The target is the antibiotic biosynthesis monooxygenase from Sporichthya.

Target sequence: MAVTEKAELQVAEDKADEFEDVLTKAADLVLVPGGCRSLQVGRGIERPNVFLLTVSWDSVEHHNTWRETPAFAEFVGLIKEYLTGPTGMEHFGPLLDR

Starting minibinder: SWRAQPEALKRQFMDVARRIARELGEEVTDNEADNLFWFFMMDFYVENAEKVKILKSAVELLAEMSGEDLEDLIEESAREIVRLFLEQRRRR

Predicted structure:
Amino acid sequence: MAVTEKAELQVAEDKADEFEDVLTKAADLVLVPGGCRSLQVGRGIERPNVFLLTVSWDSVEHHNTWRETPAFAEFVGLIKEYLTGPTGMEHFGPLLDR
Amino acid sequence: SWRAQPEALKRQFMDVARRIARELGEEVTDNEADNLFWFFMMDFYVENAEKVKILKSAVELLAEMSGEDLEDLIEESAREIVRLFLEQRRRR
């Protein structure tokens, strides 16, 4: 069953502008063929140091498989130093798509 | 073999993280504990990037550690990660 991943990435306030550039350049590593249907990246308006990844996967298992790939390791290598703490991540099933 | 048992590693970390949270007077949900595990894995990937690239498996690299060394790494990492998380959650 297709799922939507929500992942919140929190960074230091004085690094947020820099991280915006880093994250947008790293986004294609999430879009690796084999299960990822789409990716949206957003930056918090009320909390400008929080970033949102919204990813459509063919299943939770496809997301888990991506985490075992070199693309995931490369993605982590680009973003991890900016993170101030654990990501807020969870999956949602589809309900309505207009 | 460790490649066949990623769930055992995850379970071990999550159990330790829940215990540490309770020692600090807090609770974490299953989803929260899962997220803390992935933050630990991200740390491990970064600190061991060359070896992970060669083995193509962070789980296999962790499996090469002695059980005592793995337990120590998990305990030390989980204490820092849980502390960061609880501080983060408190600010929300």
């Amino acid at each position: 069953m297709a799922v939507t991943e929500k992942a919140e990435l929190q960074v230091a306030e004085d690094k947020a502008d820099e991280f915006e550039d880093v994250l947008t350049k790293a986004a294609d590593l999430v879009l690796v063929p084999g299960g990822c249907r789409s990716l949206q990246v957003g930056r918090g308006i009320e909390r400008p140091n929080v970033f949102l990844l919204t990813v459509s996967w063919d299943s939770v298992e496809h997301h888990n498989t991506w985490r075992e790939t070199p693309a995931f390791a490369e993605f982590v290598g680009l973003i991890k130093e900016y993170l101030t703490g654990p990501t807020g991540m969870e999956h949602f099933g589809p309900l309505l798509d207009r | 073999s460790w490649r066949a048992q990623p769930e055992a590693l995850k379970r071990q970390f999550m159990d330790v993280a829940r215990r540490i949270a309770r020692e600090l007077g807090e609770e974490v949900t299953d989803n929260e504990a899962d997220n803390l595990f992935w933050f630990f894995m991200m740390d491990f990937y970064v600190e061991n990037a060359e070896k992970v690239k060669i083995l193509k498996s962070a789980v296999e690299l962790l499996a090469e550690m002695s059980g005592e060394d793995l337990e120590d790494l998990i305990e030390e990492s989980a204490r820092e990660i849980v502390r960061l998380f609880l501080e983060q959650r408190r600010r929300r």

All structures and binding outcomes here were computed, not measured.

The first step, M42->L with D43->W and Y45->Q, was predicted to be strongly unfavorable for binding. On the binder's second helix, M42 had rested against the target's V76 and K80, and D43 had formed a salt bridge with that lysine. Binder Y45 had covered the target's F72 and V76 while hydrogen-bonding to its R67 backbone. The variant could not be placed reliably, leaving the cause unclear. The starting design remained the parent, the best design so far and the base for further changes.

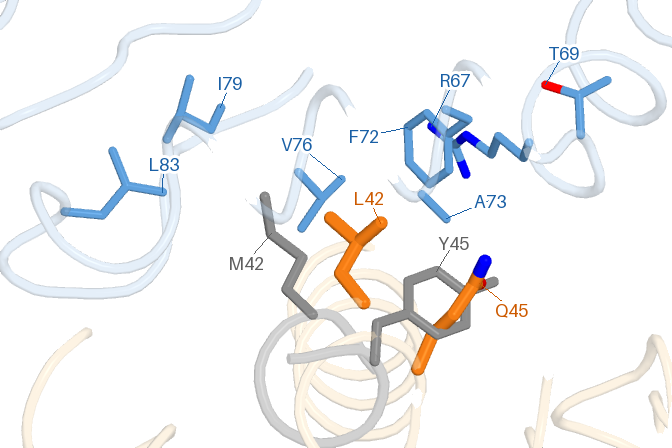
M42->L and Y45->Q near the target's R67, F72 and V76, with old side chains gray, new ones orange and target residues blue. These views use one predicted model apiece and draw its polar contacts as dashes; some don't hold up in repeat predictions, and the text doesn't count them.

In the predictions, Y45->I, E76->D and F85->V appeared to boost binding. Binder I45 gave up the hydrogen bond but lay across the target's F72, A73 and V76, a nonpolar patch suited to isoleucine. On the fourth helix, V85 kept the contact with target P86, and position 76 stayed off the interface. Binder N35 gained a hydrogen bond to the target backbone at T87, and Q88 moved its own from P86 to T84. All three changes were kept, their contributions unresolved.

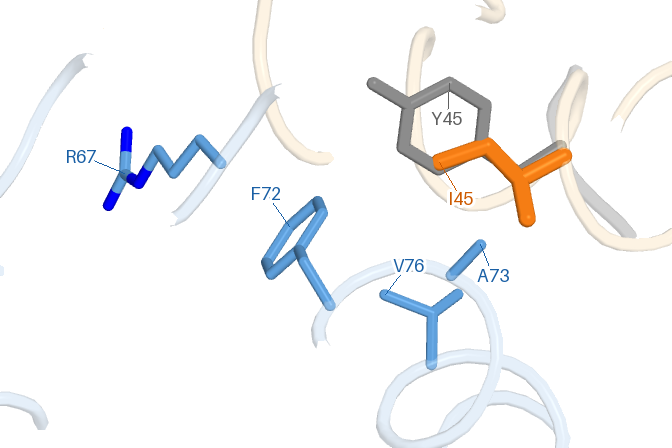
Y45->I beside the target's R67, F72, A73 and V76.

Against this new parent, the variant with L36->A and I54->T had a firmer modelled hold. Alanine largely withdrew from target P86, while T54, in a binder loop, reached target P70. The binder's V46, L55 and I81 also picked up the target's V76, R67 and P86, respectively, suggesting that the binder had settled differently. Both changes were carried forward.

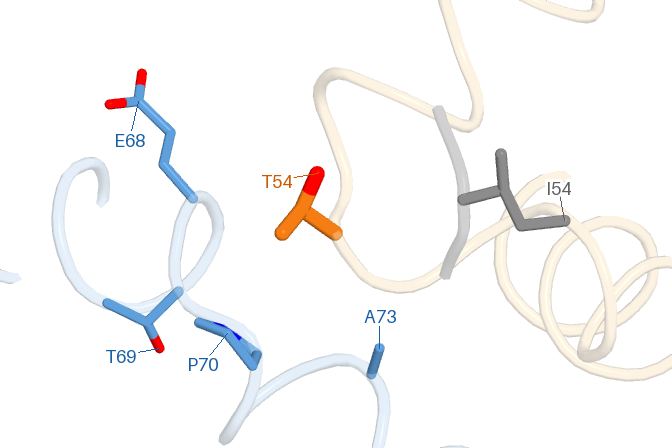
I54->T near the target's T69 and P70, with the old binder laid onto the new pose.

With Q12->R and D43->N, predicted affinity was neither gained nor lost. Binder position 12 had no lasting target contact either way. N43 still leaned on target K80, replacing the salt bridge with a hydrogen bond, so a negative charge seemed dispensable there. The parent stayed.

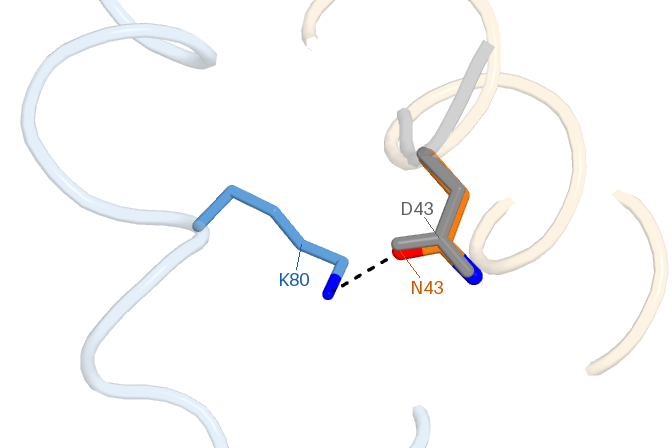
D43->N beside the target's K80.

I45->V, T54->F and L55->R came out unfavorable in the prediction and were dropped. The shorter valine touched the target's A73 and V76 but no longer F72. Binder F54 lost target P70, and R55 lost target R67, perhaps because the two arginines repelled each other.

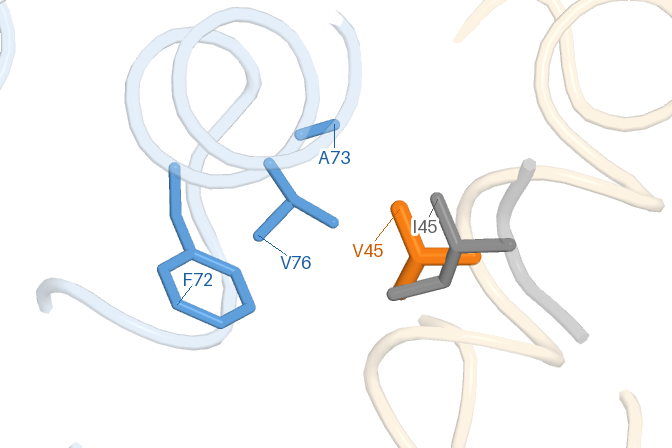
I45->V beside the target's F72, A73 and V76.

As modelled, A36->W and F39->L appeared to compromise binding severely, and neither was kept. Binder F39 had spread its ring over the target's K80, L83, G85 and P86, with A36 just grazing that proline. No dependable complex emerged. Leucine may have covered too little of this surface, or tryptophan may have crowded it.

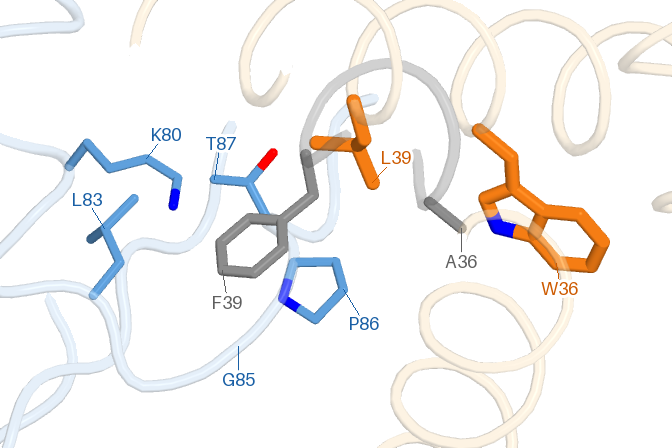
F39->L and A36->W near the target's K80, L83, G85 and P86.

Compared with the parent, the R3->K, M42->K and L84->W variant had a far looser predicted grip and was discarded. Binder R3 had made no stable contact, but M42 had nestled against the target's V76, I79 and K80, and L84 against its G85. The variant's placement was uncertain. A lysine among nonpolar groups and beside another positive charge is a plausible cause, as is the tryptophan's bulk.

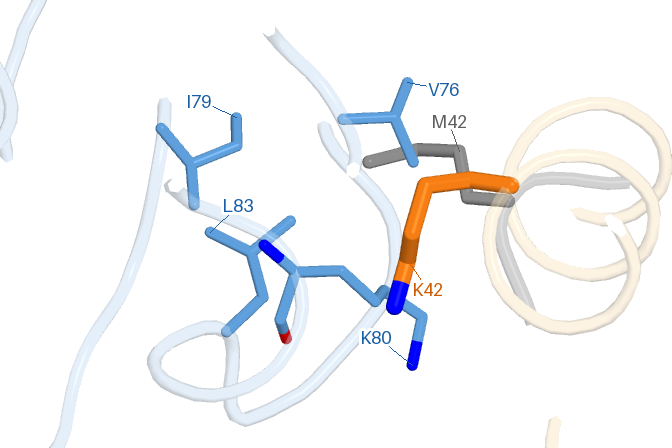
M42->K near the target's V76, I79 and K80, with the variant laid onto the parent's pose.

After K53->I and I81->F, much of the computed affinity was lost, so the parent stood. In the binder's loop, I53 settled on target P70, which lysine had only skimmed, while on the fourth helix F81 mostly lost target P86. The binder's W2 and R3 also found target E68. These mixed shifts do not explain so large a drop.

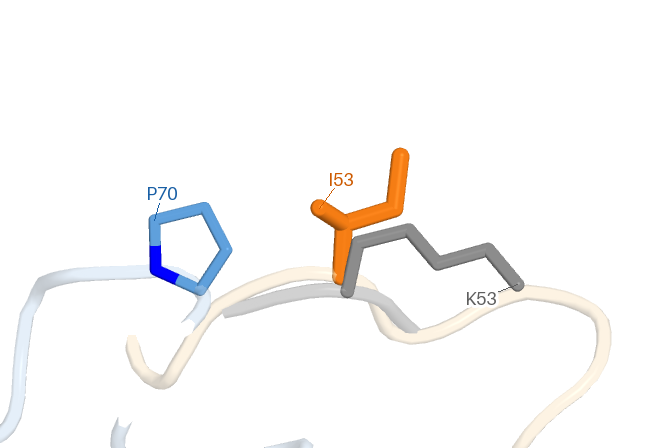
K53->I beside the target's P70.

P6->L, D43->N and L73->K were predicted to be favorable and gave the next parent. Binder N43 again hydrogen-bonded to target K80, while positions 6 and 73 remained off the interface. On the first helix, W2 came to rest on target E68 and R3 formed a salt bridge with it. That may have helped, but the same contacts had appeared in the previous step, and D43->N had been part of a neutral one, so the source of the gain is unclear.

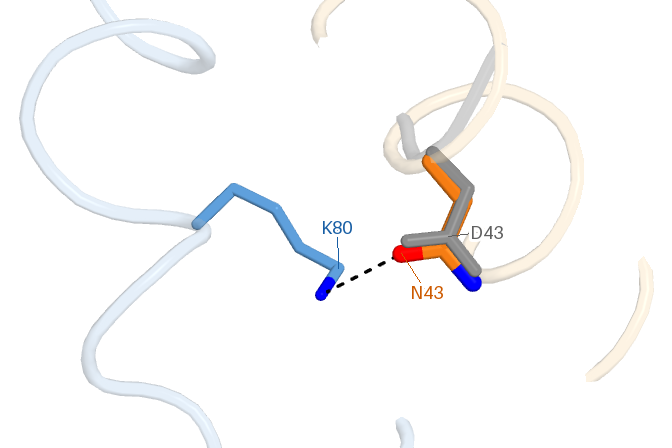
D43->N next to the target's K80.

By the calculations, W2->K and F39->I appeared to damage binding badly, and both were rejected. They removed the binder's rings from target E68 and from the target's K80 to P86 stretch, and no convincing arrangement was found. As with leucine earlier, an aliphatic side chain may have been a poor substitute at 39, though neither was tried alone.

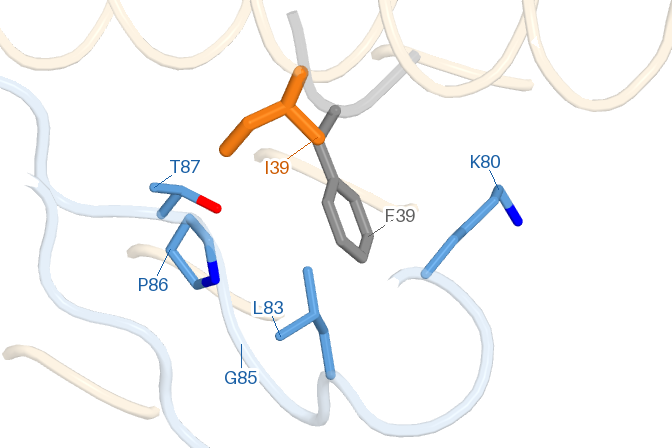
F39->I near the target's K80, L83, G85 and P86.

Next to the parent, the Q5->K, R18->K and E68->I variant's expected hold was neither firmer nor looser. None of these binder positions, on the first and fourth helices, engaged the target consistently before or after. The changes were left behind.

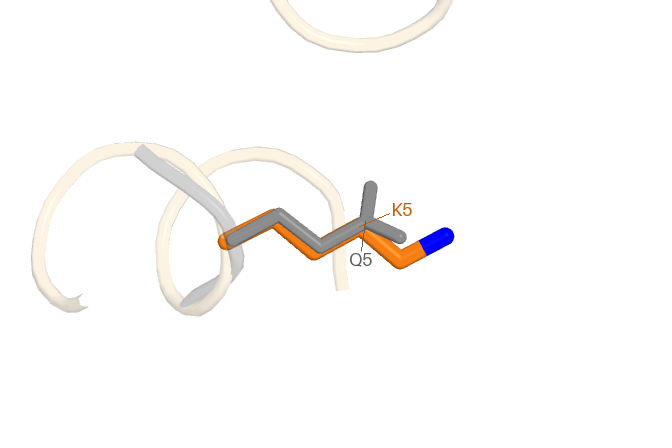
Q5->K, with no target residue close enough to draw.

F39->Y, I45->F and K53->R left predicted affinity about where it was and were not adopted. Binder Y39 kept the ring's contacts and added hydrogen bonds to the target's K80 and the backbone of its L83 and G85. F45 covered the same patch as isoleucine, and R53 stayed at the fringe. The new bonds may only have repaid the cost of taking polar groups out of water.

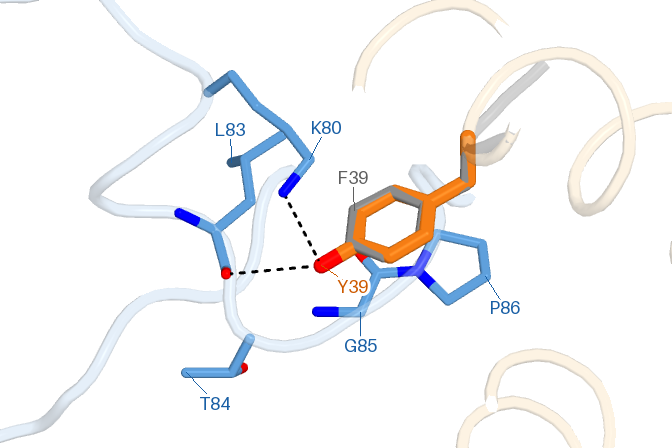
F39->Y beside the target's K80, L83, G85 and P86.

For N35->H, W38->M and V46->T, the prediction was strongly unfavorable, and the parent was retained. Binder H35 still bonded to the target backbone, and T46 kept valine's neighbors. But M38 scarcely reached the target's R67 and F72, where tryptophan had packed, and binder N31 lost its bond to target M89. Losing the broad indole ring is a likely contributor.

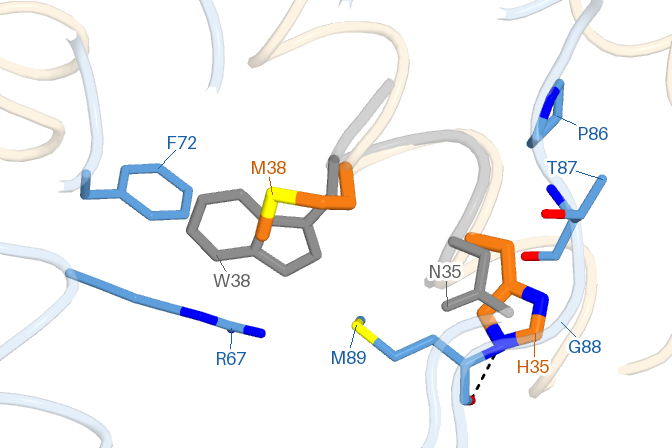
N35->H and W38->M near the target's R67, F72, T87 and M89.

In the models, W38->Y, F39->W and Q88->N appeared to weaken binding and were set aside. Binder Y38 held target R67 but lost F72, and the shorter N88 no longer bonded to the target's P86 backbone. W39 added target T84, yet binder positions 43, 45 and 46 each lost some packing, hinting that the helix had shifted.

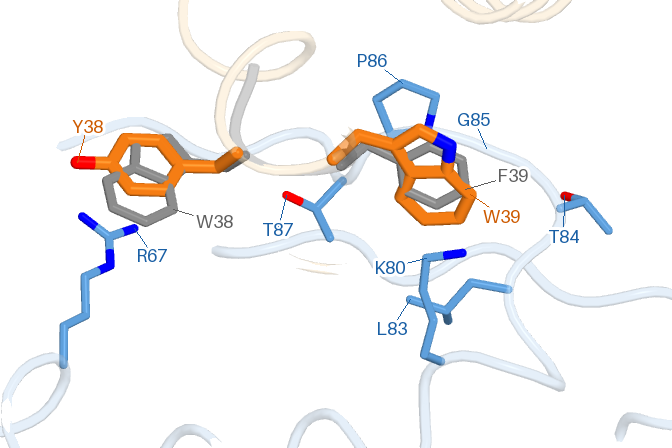
F39->W and W38->Y near the target's R67, K80, T84 and P86.

Relative to the parent, L24->K with S66->G gave much the same predicted grip. These binder sites, in the first helix and a loop, had no persistent target contact in either form, and the parent was unchanged.

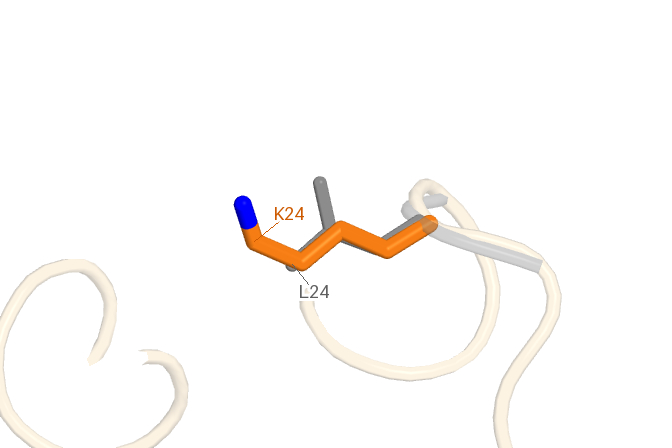
L24->K, with no target residue near enough to show.

As a result of A36->F, F39->W and Q88->I, modelled affinity fell sharply, and none was kept. Binder F36 gained packing against target P86, but W39 lost the target's K80 and L83. I88, lacking a polar side chain, gave up glutamine's backbone bond. Two enlarged rings a helical turn apart may have competed for space.

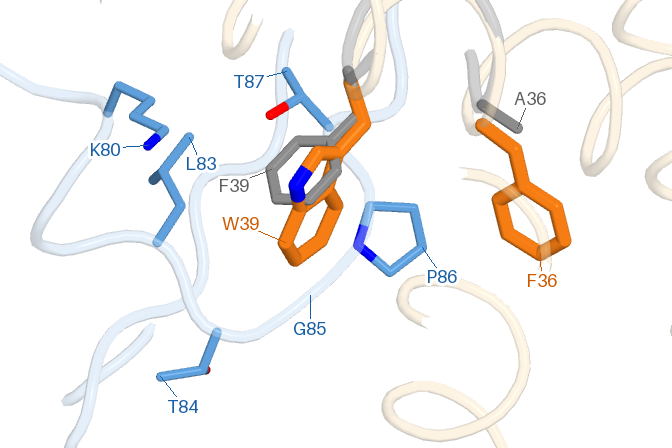
F39->W and A36->F near the target's K80, L83, G85 and P86.

N31->Y, I45->R and R91->A were computed to be unfavorable and were not carried on. Binder Y31 traded the bond to the target's M89 backbone for one to its K6, plus packing against its G88 and E90. R45 bonded to the target's R67 backbone but left its A73 and V76, possibly because a charged group suited that nonpolar patch poorly. Binder R91 had only brushed target Q10, and alanine made no steady contact.

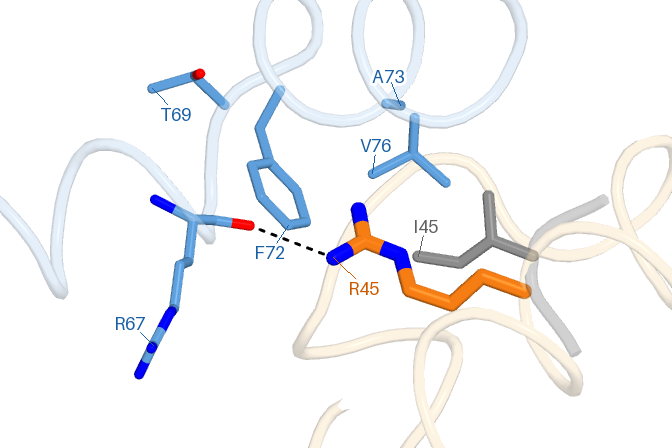
I45->R beside the target's R67, F72, A73 and V76.

The best design came from the ninth step and was predicted to bind far better than the start, with a confidently modelled interface. It carried P6->L, L36->A, D43->N, Y45->I, I54->T, L73->K, E76->D and F85->V.

Final sequence: SWRAQLEALKRQFMDVARRIARELGEEVTDNEADNAFWFFMMNFIVENAEKVKTLKSAVELLAEMSGEDLEDKIEDSAREIVRLVLEQRRRR

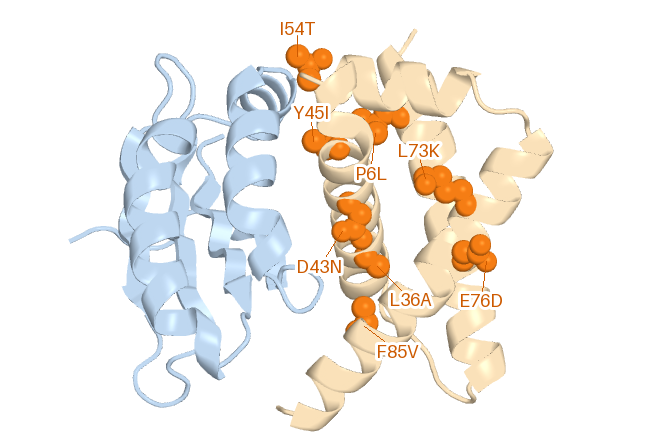
The final complex, with the target pale blue, the binder pale orange and side chains that differ from the start as orange spheres.

The predictions favor a binder whose second helix carries the interface. That means a broad ring, W38, against the target's R67 and F72, and phenylalanine or tyrosine at 39 over its K80, L83, G85 and P86. Nonpolar M42, I45 (or phenylalanine) and V46 suit the patch around target V76, with aspartate or asparagine at 43 to meet target K80. The binder's N31, N35 and Q88 supply amides for the target backbone between P86 and M89. Around the edges, the favored design pairs a small A36 with T54 and L55 on the target's P70 and R67, L84 and V85 on its G85 and P86, and W2 and R3 on its E68.

The warnings are inferences from combined changes. The predictions argue against large rings at binder position 36, smaller side chains at 38, aliphatic residues or tryptophan at 39, positive charges at 42, 45 or 55, and giving up glutamine at 88.